Mutating a nanobody against ribosomal protein mL49

The target is large ribosomal subunit protein mL49 from Russulales, possibly a single domain of it.

Target sequence: MFSHSFSRAYSQAVKHVQYPYYLSRNSLGSLPVYTDIRNGGTNYTVHVRNVQGDAKALVDDLASTLFPEGSPEAARLKLRVHMSKHIILSGGRWKNTVQNWLKSRGF

Starting nanobody, numbered sequentially along the chain: QVQLQESGGGLVQPGGSLRLSCAASGTIDGFLNAGWYRQAPGKERELVASIDFFDNTYYAESVEGRFTISRDNVKNTLYLQMNSLKPEDTAMYYCRDRRYNSWGQGTQVTVSS

A model of the two together, with the target as the first chain:
């Protein structure tokens, strides 16, 4: 069971809604959002690393809000959880989009 | 739990305009990803227009240039402005909140000469 106390402190200061997941910034002060490029540049993935709490809940929120339904981006977007704490996005060059999405939700 | 109620449908002549509204009640911090769907008799429900977290929009090809989706998150209301209506636009129109997977009960739009 995911604990509501996980997000209580920061939700009262900044947000109306508590999230069942949390991200720490990396040692450079940036969100832990990275690009992995393979096959000579044709296989682009975006990784959100070290998600604390319910990583599947973060996947569900991204999938349901990131792009307008019916758009080509929504059709290409694939998300999965790796090792219960890493999120992998494929189907586009989504690094800046994901970073902006996280920042606008208070991360 | 979010409850959605559509309004603004009616009978209109071809070339006319209607503005649909969808009011949200319950616990919601606005429409973050939402859309309008329609279902004509004997057809599958189809996506008409959608809007995402960043205000990017998508329109079905059959309505692009004629319909405009918008929202007012102060009023918790989603809109569909429908211009240059055609008989083919006749359908029951539904709003949907994608985040909560909630649907309204629909409002009828009838376009007939």
């Amino acid at each position: 069971m995911f604990s509501h106390s996980f997000s209580r402190a920061y939700s009262q200061a900044v947000k109306h809604v508590q999230y069942p997941y949390y991200l720490s910034r990396n040692s450079l002060g940036s969100l832990p959002v990275y690009t992995d490029i393979r096959n000579g540049g044709t296989n682009y993935t975006v990784h959100v690393r070290n998600v604390q709490g319910d990583a599947k809940a973060l996947v569900d929120d991204l999938a349901s809000t990131l792009f307008p339904e019916g758009s080509p981006e929504a059709a290409r977007l694939k998300l999965r959880v790796h090792m219960s704490k890493h999120i992998i996005l494929s189907g586009g060059r989504w690094k800046n989009t994901v970073q902006n999405w996280l920042k606008s939700r208070g991360f | 739990q979010v409850q959605l109620q559509e309004s603004g449908g009616g009978l209109v002549q071809p070339g006319g305009s209607l503005r649909l509204s969808c009011a949200a009640s319950g616990t919601i911090d606005g429409f973050l990803n939402a859309g309008w769907y329609r279902q004509a008799p004997g057809k599958e429900r189809e996506l008409v227009a959608s809007i995402d977290f960043f205000d990017n929009t998508y329109y079905a090809e059959s309505v692009e240039g004629r319909f405009t989706i918008s929202r007012d998150n102060v009023k918790n209301t989603l809109y569909l402005q429908m211009n240059s209506l055609k008989p083919e636009d006749t359908a029951m129109y539904y709003c949907r909140d994608r985040r909560y997977n909630s649907w309204g009960q629909g409002t009828q739009v009838t376009v007939s000469s």

All structures and binding effects here are model predictions, and experiments might show something different.

Q: The first design carries D52T. The nanobody's Asp52, in CDR2, rests against the target's loop residues Leu66, Phe67 and Pro68. Does the mutation damage binding?

A: It does; predicted binding suffers, and the starting design remains the baseline. The variant has no reliable placement on the target. Threonine branches close to the backbone, which may fit this spot poorly.

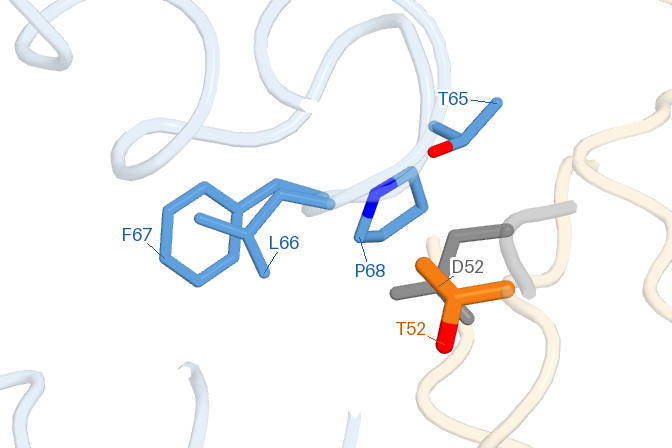
D52T beside target Thr65, Leu66, Phe67 and Pro68, with the old side chain gray, the new one orange and target residues blue. In every panel, a dashed line is a polar contact in that particular model; the description keeps to bonds found in a majority of the models.

Q: The nanobody's Gly30, in CDR1, makes no lasting contact with the target. Is binding preserved in the G30A variant?

A: Preserved and improved, the prediction says, so G30A enters the baseline. Ala30 makes no lasting contact either, leaving the gain unexplained by the interface. Alanine is less flexible than glycine and might steady the loop.

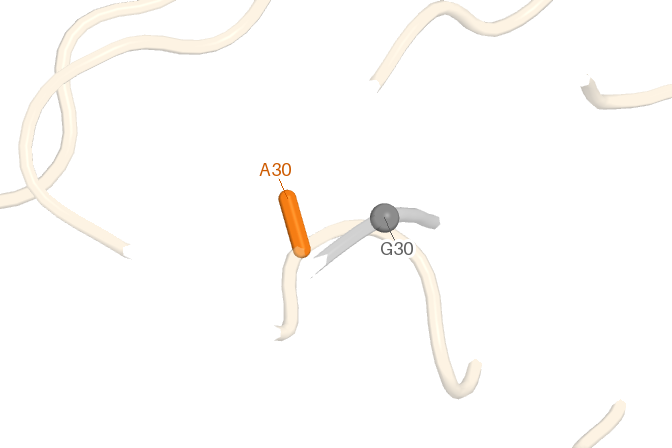
G30A, with no target residue near enough to be drawn.

Q: Next come D52N, F54L and N56M, all in CDR2. Asp52 lies against target Leu66 to Pro68, Phe54 against helix residues Asn100 and Trp101, and Asn56 against Pro68. Is this design better, worse or the same?

A: Better, as modelled, and all three are carried forward. Asn52 hydrogen-bonds to the backbone of target Thr65 and Leu66, Leu54 keeps Trp101, and Met56 covers Phe67 and Pro68. The nanobody's Asn33 also gains a bond to the Glu69 backbone. An amide can donate to backbone carbonyls where aspartate cannot, and methionine suits nonpolar rings, but the credit cannot be divided.

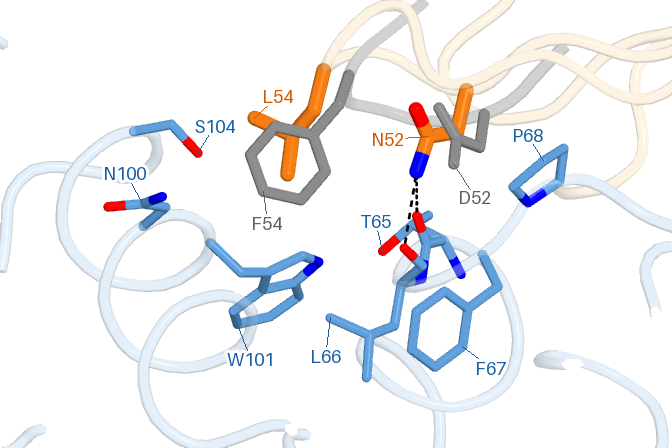
D52N and F54L near target Thr65 to Pro68, Asn100, Trp101 and Ser104.

Q: The baseline's Leu54 leans on target Trp101. Does L54R harm binding?

A: It does; predicted binding falls sharply, and leucine stays. Arg54 touches Asn100 in place of Trp101, and the nanobody's Asn33 and Asn52 lose their bonds to the Glu69 and Thr65 backbones, respectively. A long, charged side chain probably suits this helix face less than a nonpolar one.

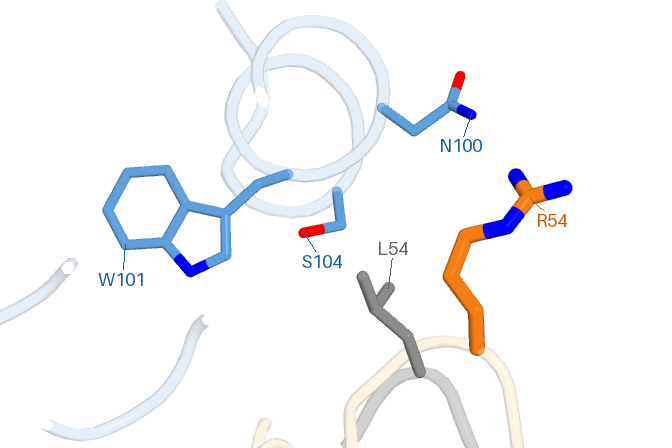
L54R near target Asn100, Trp101 and Ser104.

Q: Now take N52Y with L54D. The nanobody's Asn52 bonds to the backbone of target Thr65 and Leu66, while Leu54 meets Trp101. Is binding preserved?

A: No, it is predicted to be greatly reduced, and both are dropped. The model finds no convincing arrangement for the complex. Tyrosine may be too bulky for asparagine's place, and aspartate brings charge to a nonpolar contact; either could be responsible.

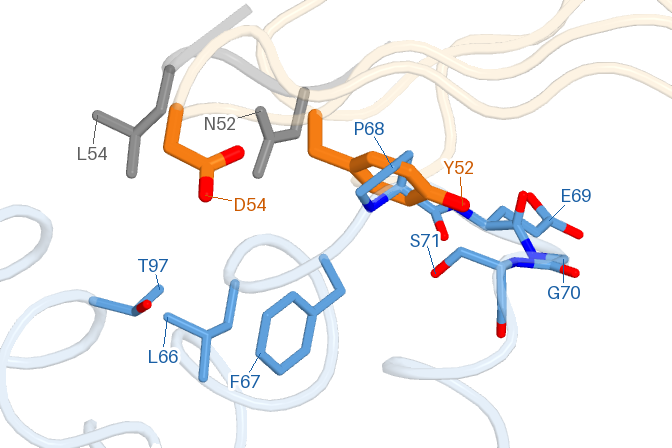
N52Y and L54D laid onto the baseline pose, near target Leu66 to Ser71 and Thr97.

Q: This design pairs L54V with Y58V. In the nanobody's CDR2, Leu54 touches target Trp101 and Tyr58 spans Pro68, Gly70, Ser71 and Pro72. Better, worse or the same?

A: Much worse in the prediction, so the baseline stands. The nanobody shifts, Val54 has no lasting partner, and Val58 no longer reaches Pro72. Both side chains may be too short, though their effects are not separated.

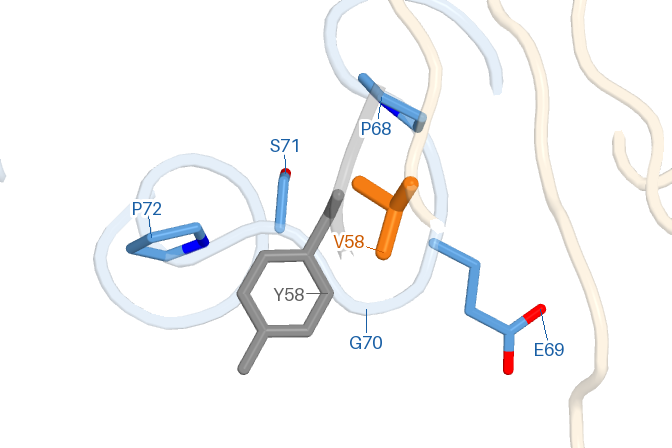
Y58V beside target Pro68 to Pro72.

Q: The nanobody's Thr57 only grazes target Pro68, and Arg99, in CDR3, sits against Thr65. Do T57N and R99M together damage binding?

A: They do; computed binding suffers, and neither is kept. Asn57 remains marginal, while Met99 touches Thr65 and Arg105. The pose moves, and the nanobody's Asn33 trades bonds to the Ser64 and Glu69 backbones for a bond to that of Thr65. That rearrangement may be the cost, but which mutation drives it is unclear.

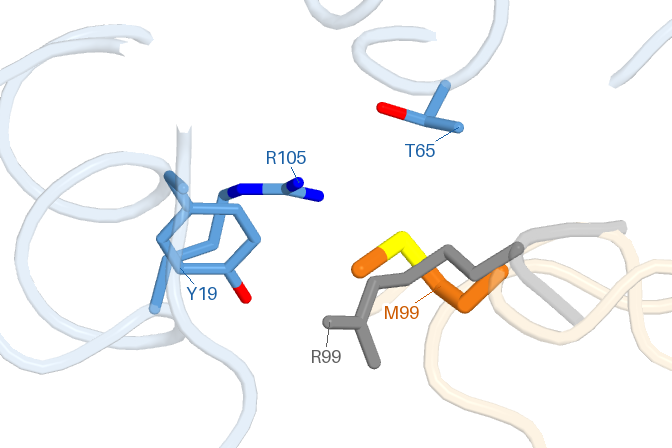
R99M near target Tyr19, Thr65 and Arg105, with the old binder laid onto the new pose.

Q: Consider S50R, F53D and T57I in CDR2. Ser50 nestles against target Pro68 and Glu69 and bonds to the Glu69 backbone, Phe53 contacts Thr65 and Trp101, and Thr57 brushes Pro68. Does binding survive?

A: It is predicted to weaken severely, and all three are discarded. No dependable pose emerges. Arginine might seem a natural partner for Glu69, but it may not fit where serine does, and Asp53 gives up a nonpolar contact. The individual effects are unknown.

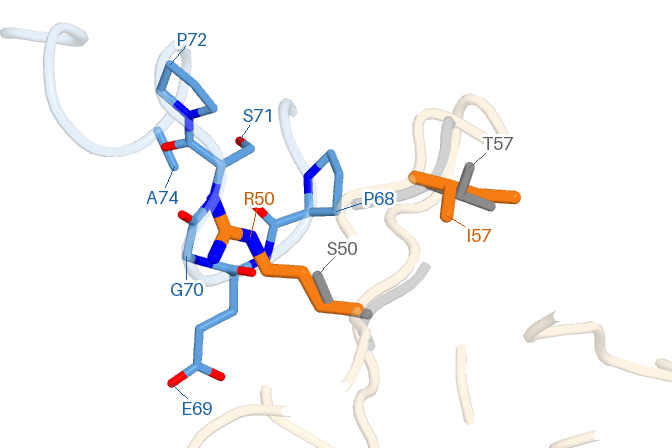
S50R and T57I laid onto the baseline pose, near target Pro68 to Pro72 and Ala74.

Q: What about S50T with N52Y? The nanobody's Ser50 bonds to the target backbone at Glu69, and Asn52 at Thr65 and Leu66. Is the variant better, worse or the same?

A: Far worse, by the model, which cannot settle on a placement; the baseline is unchanged. Both designs containing Tyr52 have now behaved this way, which casts suspicion on its bulk without clearing Thr50.

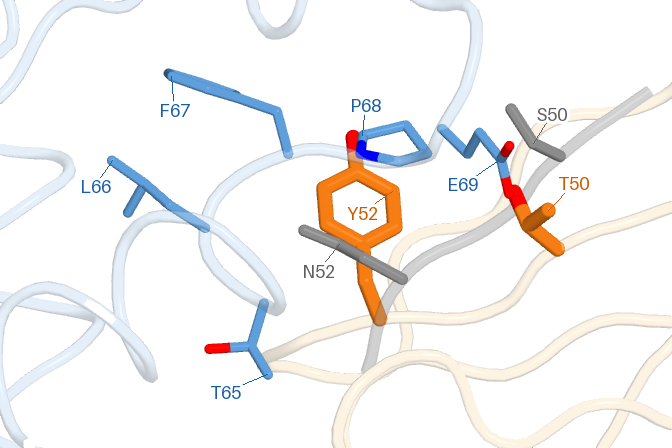
N52Y and S50T beside target Thr65 to Glu69.

Q: The baseline's Arg99 rests on Thr65, in a target helix. Does R99Y damage binding?

A: It doesn't; predicted binding improves, and Tyr99 joins the baseline. It lies against both Ser64 and Thr65, and the nanobody's Arg98 gains contact with Glu69. A flat ring plausibly covers this helix well. Removing positive charge near target Arg105 may help too, although Met99 also did that, in a design that fared worse.

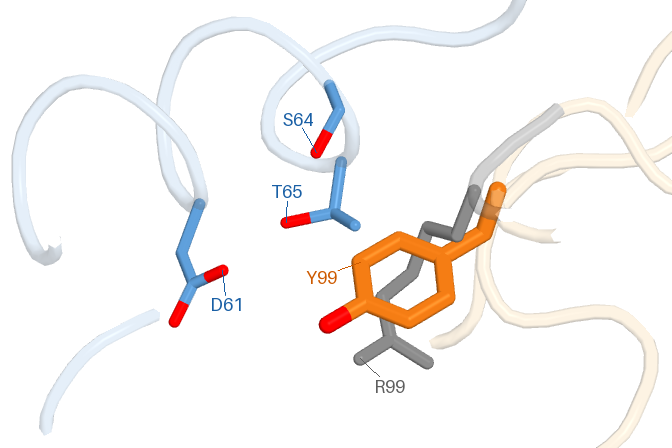
R99Y beside target Asp61, Ser64 and Thr65.

Q: The nanobody's Tyr58 stretches over target Pro68, Gly70, Ser71 and Pro72. Is binding preserved with Y58D?

A: No, the predicted loss is large, and tyrosine stays. Asp58 touches only Ser71, the pose shifts, and the nanobody's Asn33 loses its bonds to the Ser64 and Glu69 backbones. Aromatic rings pair well with prolines, and a short carboxylate probably cannot replace that surface.

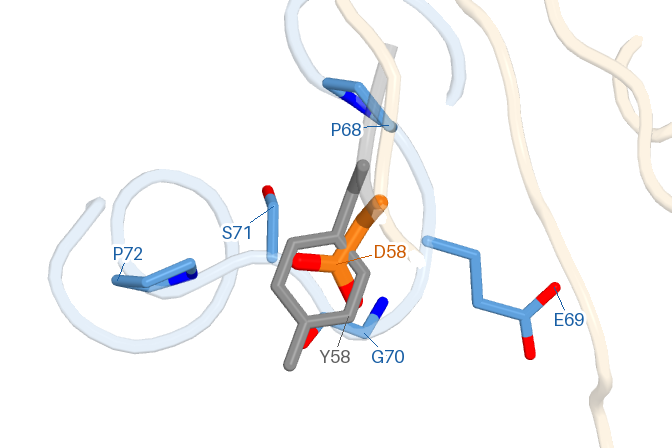
Y58D beside target Pro68 to Pro72.

Q: Y58R replaces the same ring, lying across target Pro68 and Gly70 to Pro72, with a long, positive side chain. Better, worse or the same?

A: Much worse in the model, so it is set aside. Arg58 bonds to the Gly70 backbone and touches Ser71, but loses both prolines, and the nanobody shifts. With either charge faring badly, the likely need is a broad ring over the prolines.

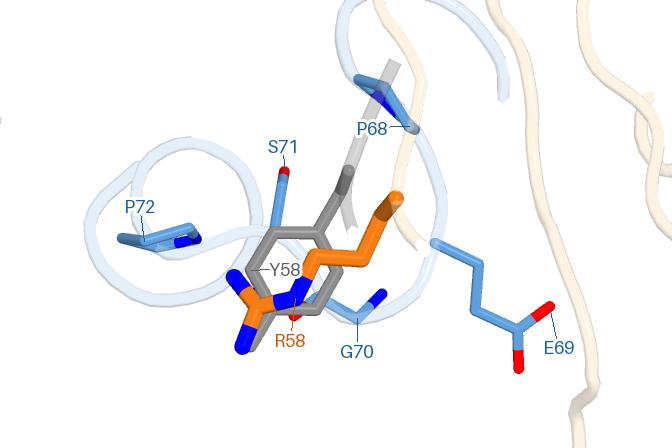
Y58R beside target Pro68 to Pro72.

Q: The nanobody's Leu32, in CDR1, skims target Thr65, while Ser50 bonds to the Glu69 backbone. Do L32K and S50N together hurt binding?

A: They do; predicted binding suffers heavily, with no trustworthy pose, and neither is retained. Every replacement for Ser50 has been larger and has accompanied this result, suggesting a tight space. Each came with other mutations, however, and here Lys32 could be to blame.

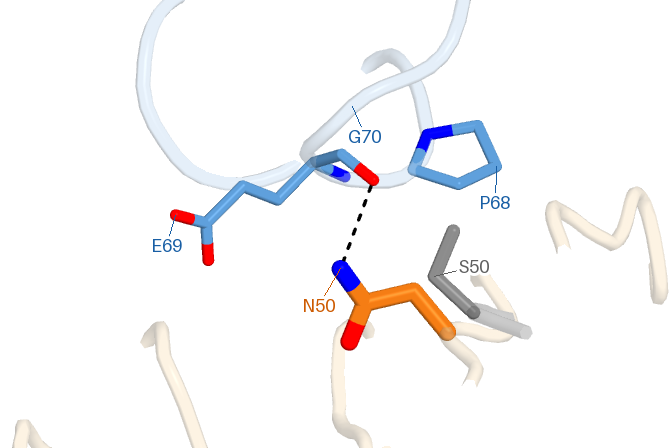
S50N beside target Pro68, Glu69 and Gly70.

Q: Next are L32H and N52Q. The nanobody's Leu32 hardly meets target Thr65, and Asn52 bonds to the Thr65 and Leu66 backbones. Is binding preserved?

A: No, it is computed to drop steeply, and the baseline holds. The pose shifts and His32 just grazes Ser104. Gln52 keeps the bond to Leu66 but loses that to Thr65. The extra methylene may misplace the amide, though His32 could also contribute.

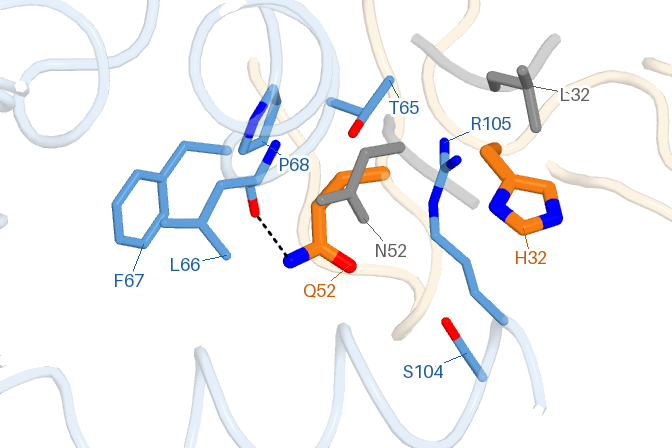
N52Q and L32H near target Thr65 to Pro68, Ser104 and Arg105.

Q: N52V alone replaces the nanobody amide that bonds to the backbone of target Thr65 and Leu66. Is it better, worse or the same?

A: Worse, as predicted by the model, so asparagine stays. Val52 touches everything from Thr65 to Pro68 but forms no hydrogen bonds there, and the nanobody's Asn33 loses its bonds to the Phe67 and Glu69 backbones. Shape contact apparently cannot replace a well-placed amide, and valine shares the branching of the threonine tried earlier.

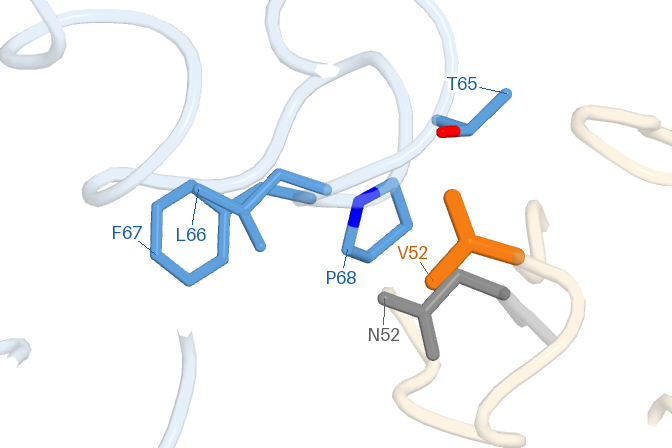
N52V beside target Thr65 to Pro68.

Q: The nanobody's Arg96, in CDR3, forms a salt bridge with target Glu69. Does R96H damage binding?

A: It doesn't; predicted binding is about level, and with no gain the baseline keeps arginine. His96 hydrogen-bonds to Glu69, while the nanobody's Arg98 loses its own salt bridge to that residue. A polar partner seems sufficient at position 96.

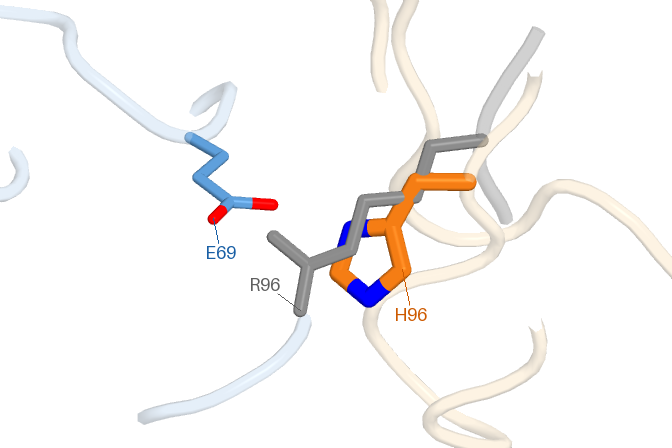
R96H beside target Glu69.

Q: The baseline's Phe53 touches target Thr65 and Trp101, and Leu54 touches Trp101. Is binding preserved with F53L and L54I?

A: Preserved and improved in the prediction, and both enter the baseline. Leu53 keeps Thr65 and Trp101 and adds Arg105, while Ile54 lies against Asn100. The nanobody's Tyr99 now meets Asp61. These aliphatic side chains may fit the helices better as a pair, but neither is tested alone.

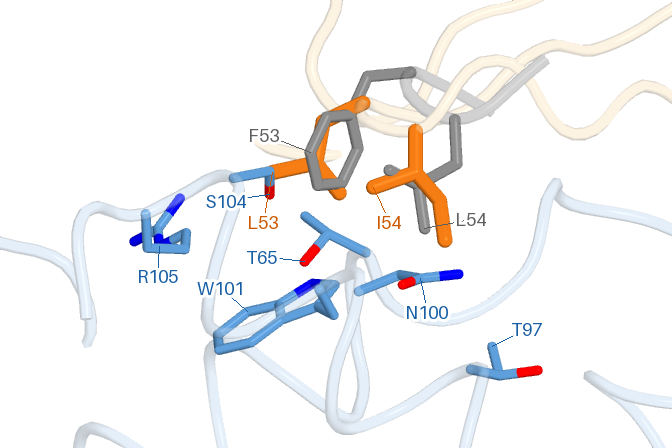
F53L and L54I near target Thr65, Thr97, Asn100, Trp101, Ser104 and Arg105.

Q: Take D29E, Y99F and Y100L together. The nanobody's Asp29 and Tyr100 have no lasting target contacts, while Tyr99 touches Asp61 and Thr65 and hydrogen-bonds to Asp61. Better, worse or the same?

A: About the same, by prediction, so none is adopted. Glu29 bonds to target Tyr19 and forms a salt bridge with Arg105, Phe99 keeps Thr65 but loses Asp61, and Leu100 stays out of steady contact. Gains and losses may cancel, or each may matter little.

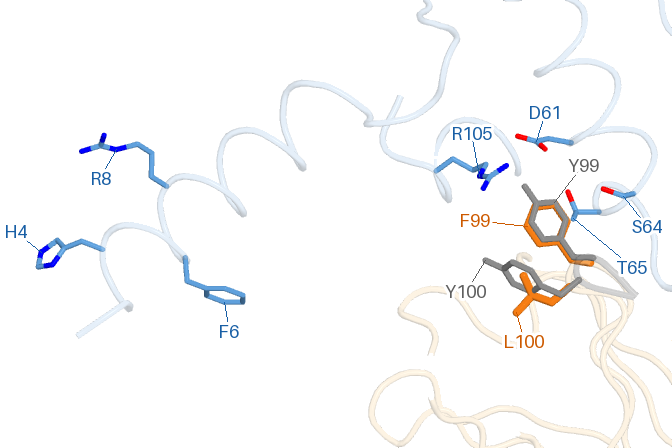
Y99F and Y100L near target His4, Phe6, Arg8, Asp61, Ser64, Thr65 and Arg105.

The best design overall carries G30A, D52N, F53L, F54I, N56M and R99Y relative to the start. It is predicted to bind far better than the starting nanobody, with a confidently modelled interface.

Its sequence is: QVQLQESGGGLVQPGGSLRLSCAASGTIDAFLNAGWYRQAPGKERELVASINLIDMTYYAESVEGRFTISRDNVKNTLYLQMNSLKPEDTAMYYCRDRYYNSWGQGTQVTVSS

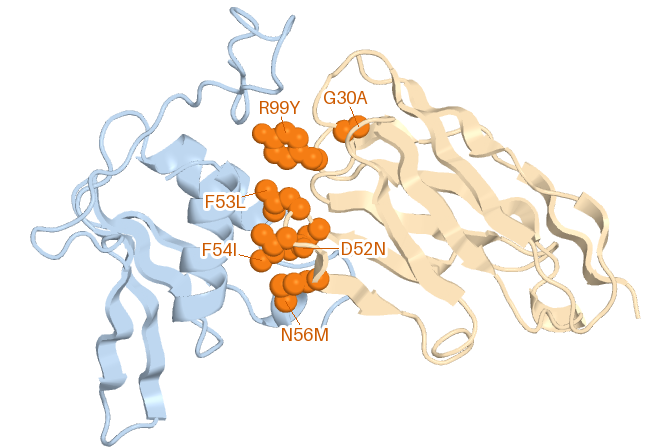
The whole final complex, with the target pale blue, the nanobody pale orange and side chains that differ from the start as orange spheres.

The predictions favor a binder that grips the target from Ser64 to Pro72, largely through its backbone. On the nanobody, that means compact polar side chains: Asn33 for the backbone of Ser64, Phe67 and Glu69, Ser50 for that of Glu69, and Asn52 for that of Thr65 and Leu66. The target's Glu69 side chain is met by Tyr37, Arg96 and Arg98, with histidine tolerated at 96.

Around this polar core, the predictions favor Tyr58 across the target's prolines, nonpolar Met56 on Phe67 and Pro68, and an aromatic ring at 99 against Thr65. Medium-sized nonpolar residues at 53 and 54 suit the helix bearing Asn100, Trp101 and Arg105, and alanine is preferred to glycine at 30. The predictions disfavor charge at 54 or 58 and branched side chains at 52. On the weaker evidence of combined mutations, they also argue against enlarging 50 or 52, putting charge at 53, or shrinking 54 and 58 to valine.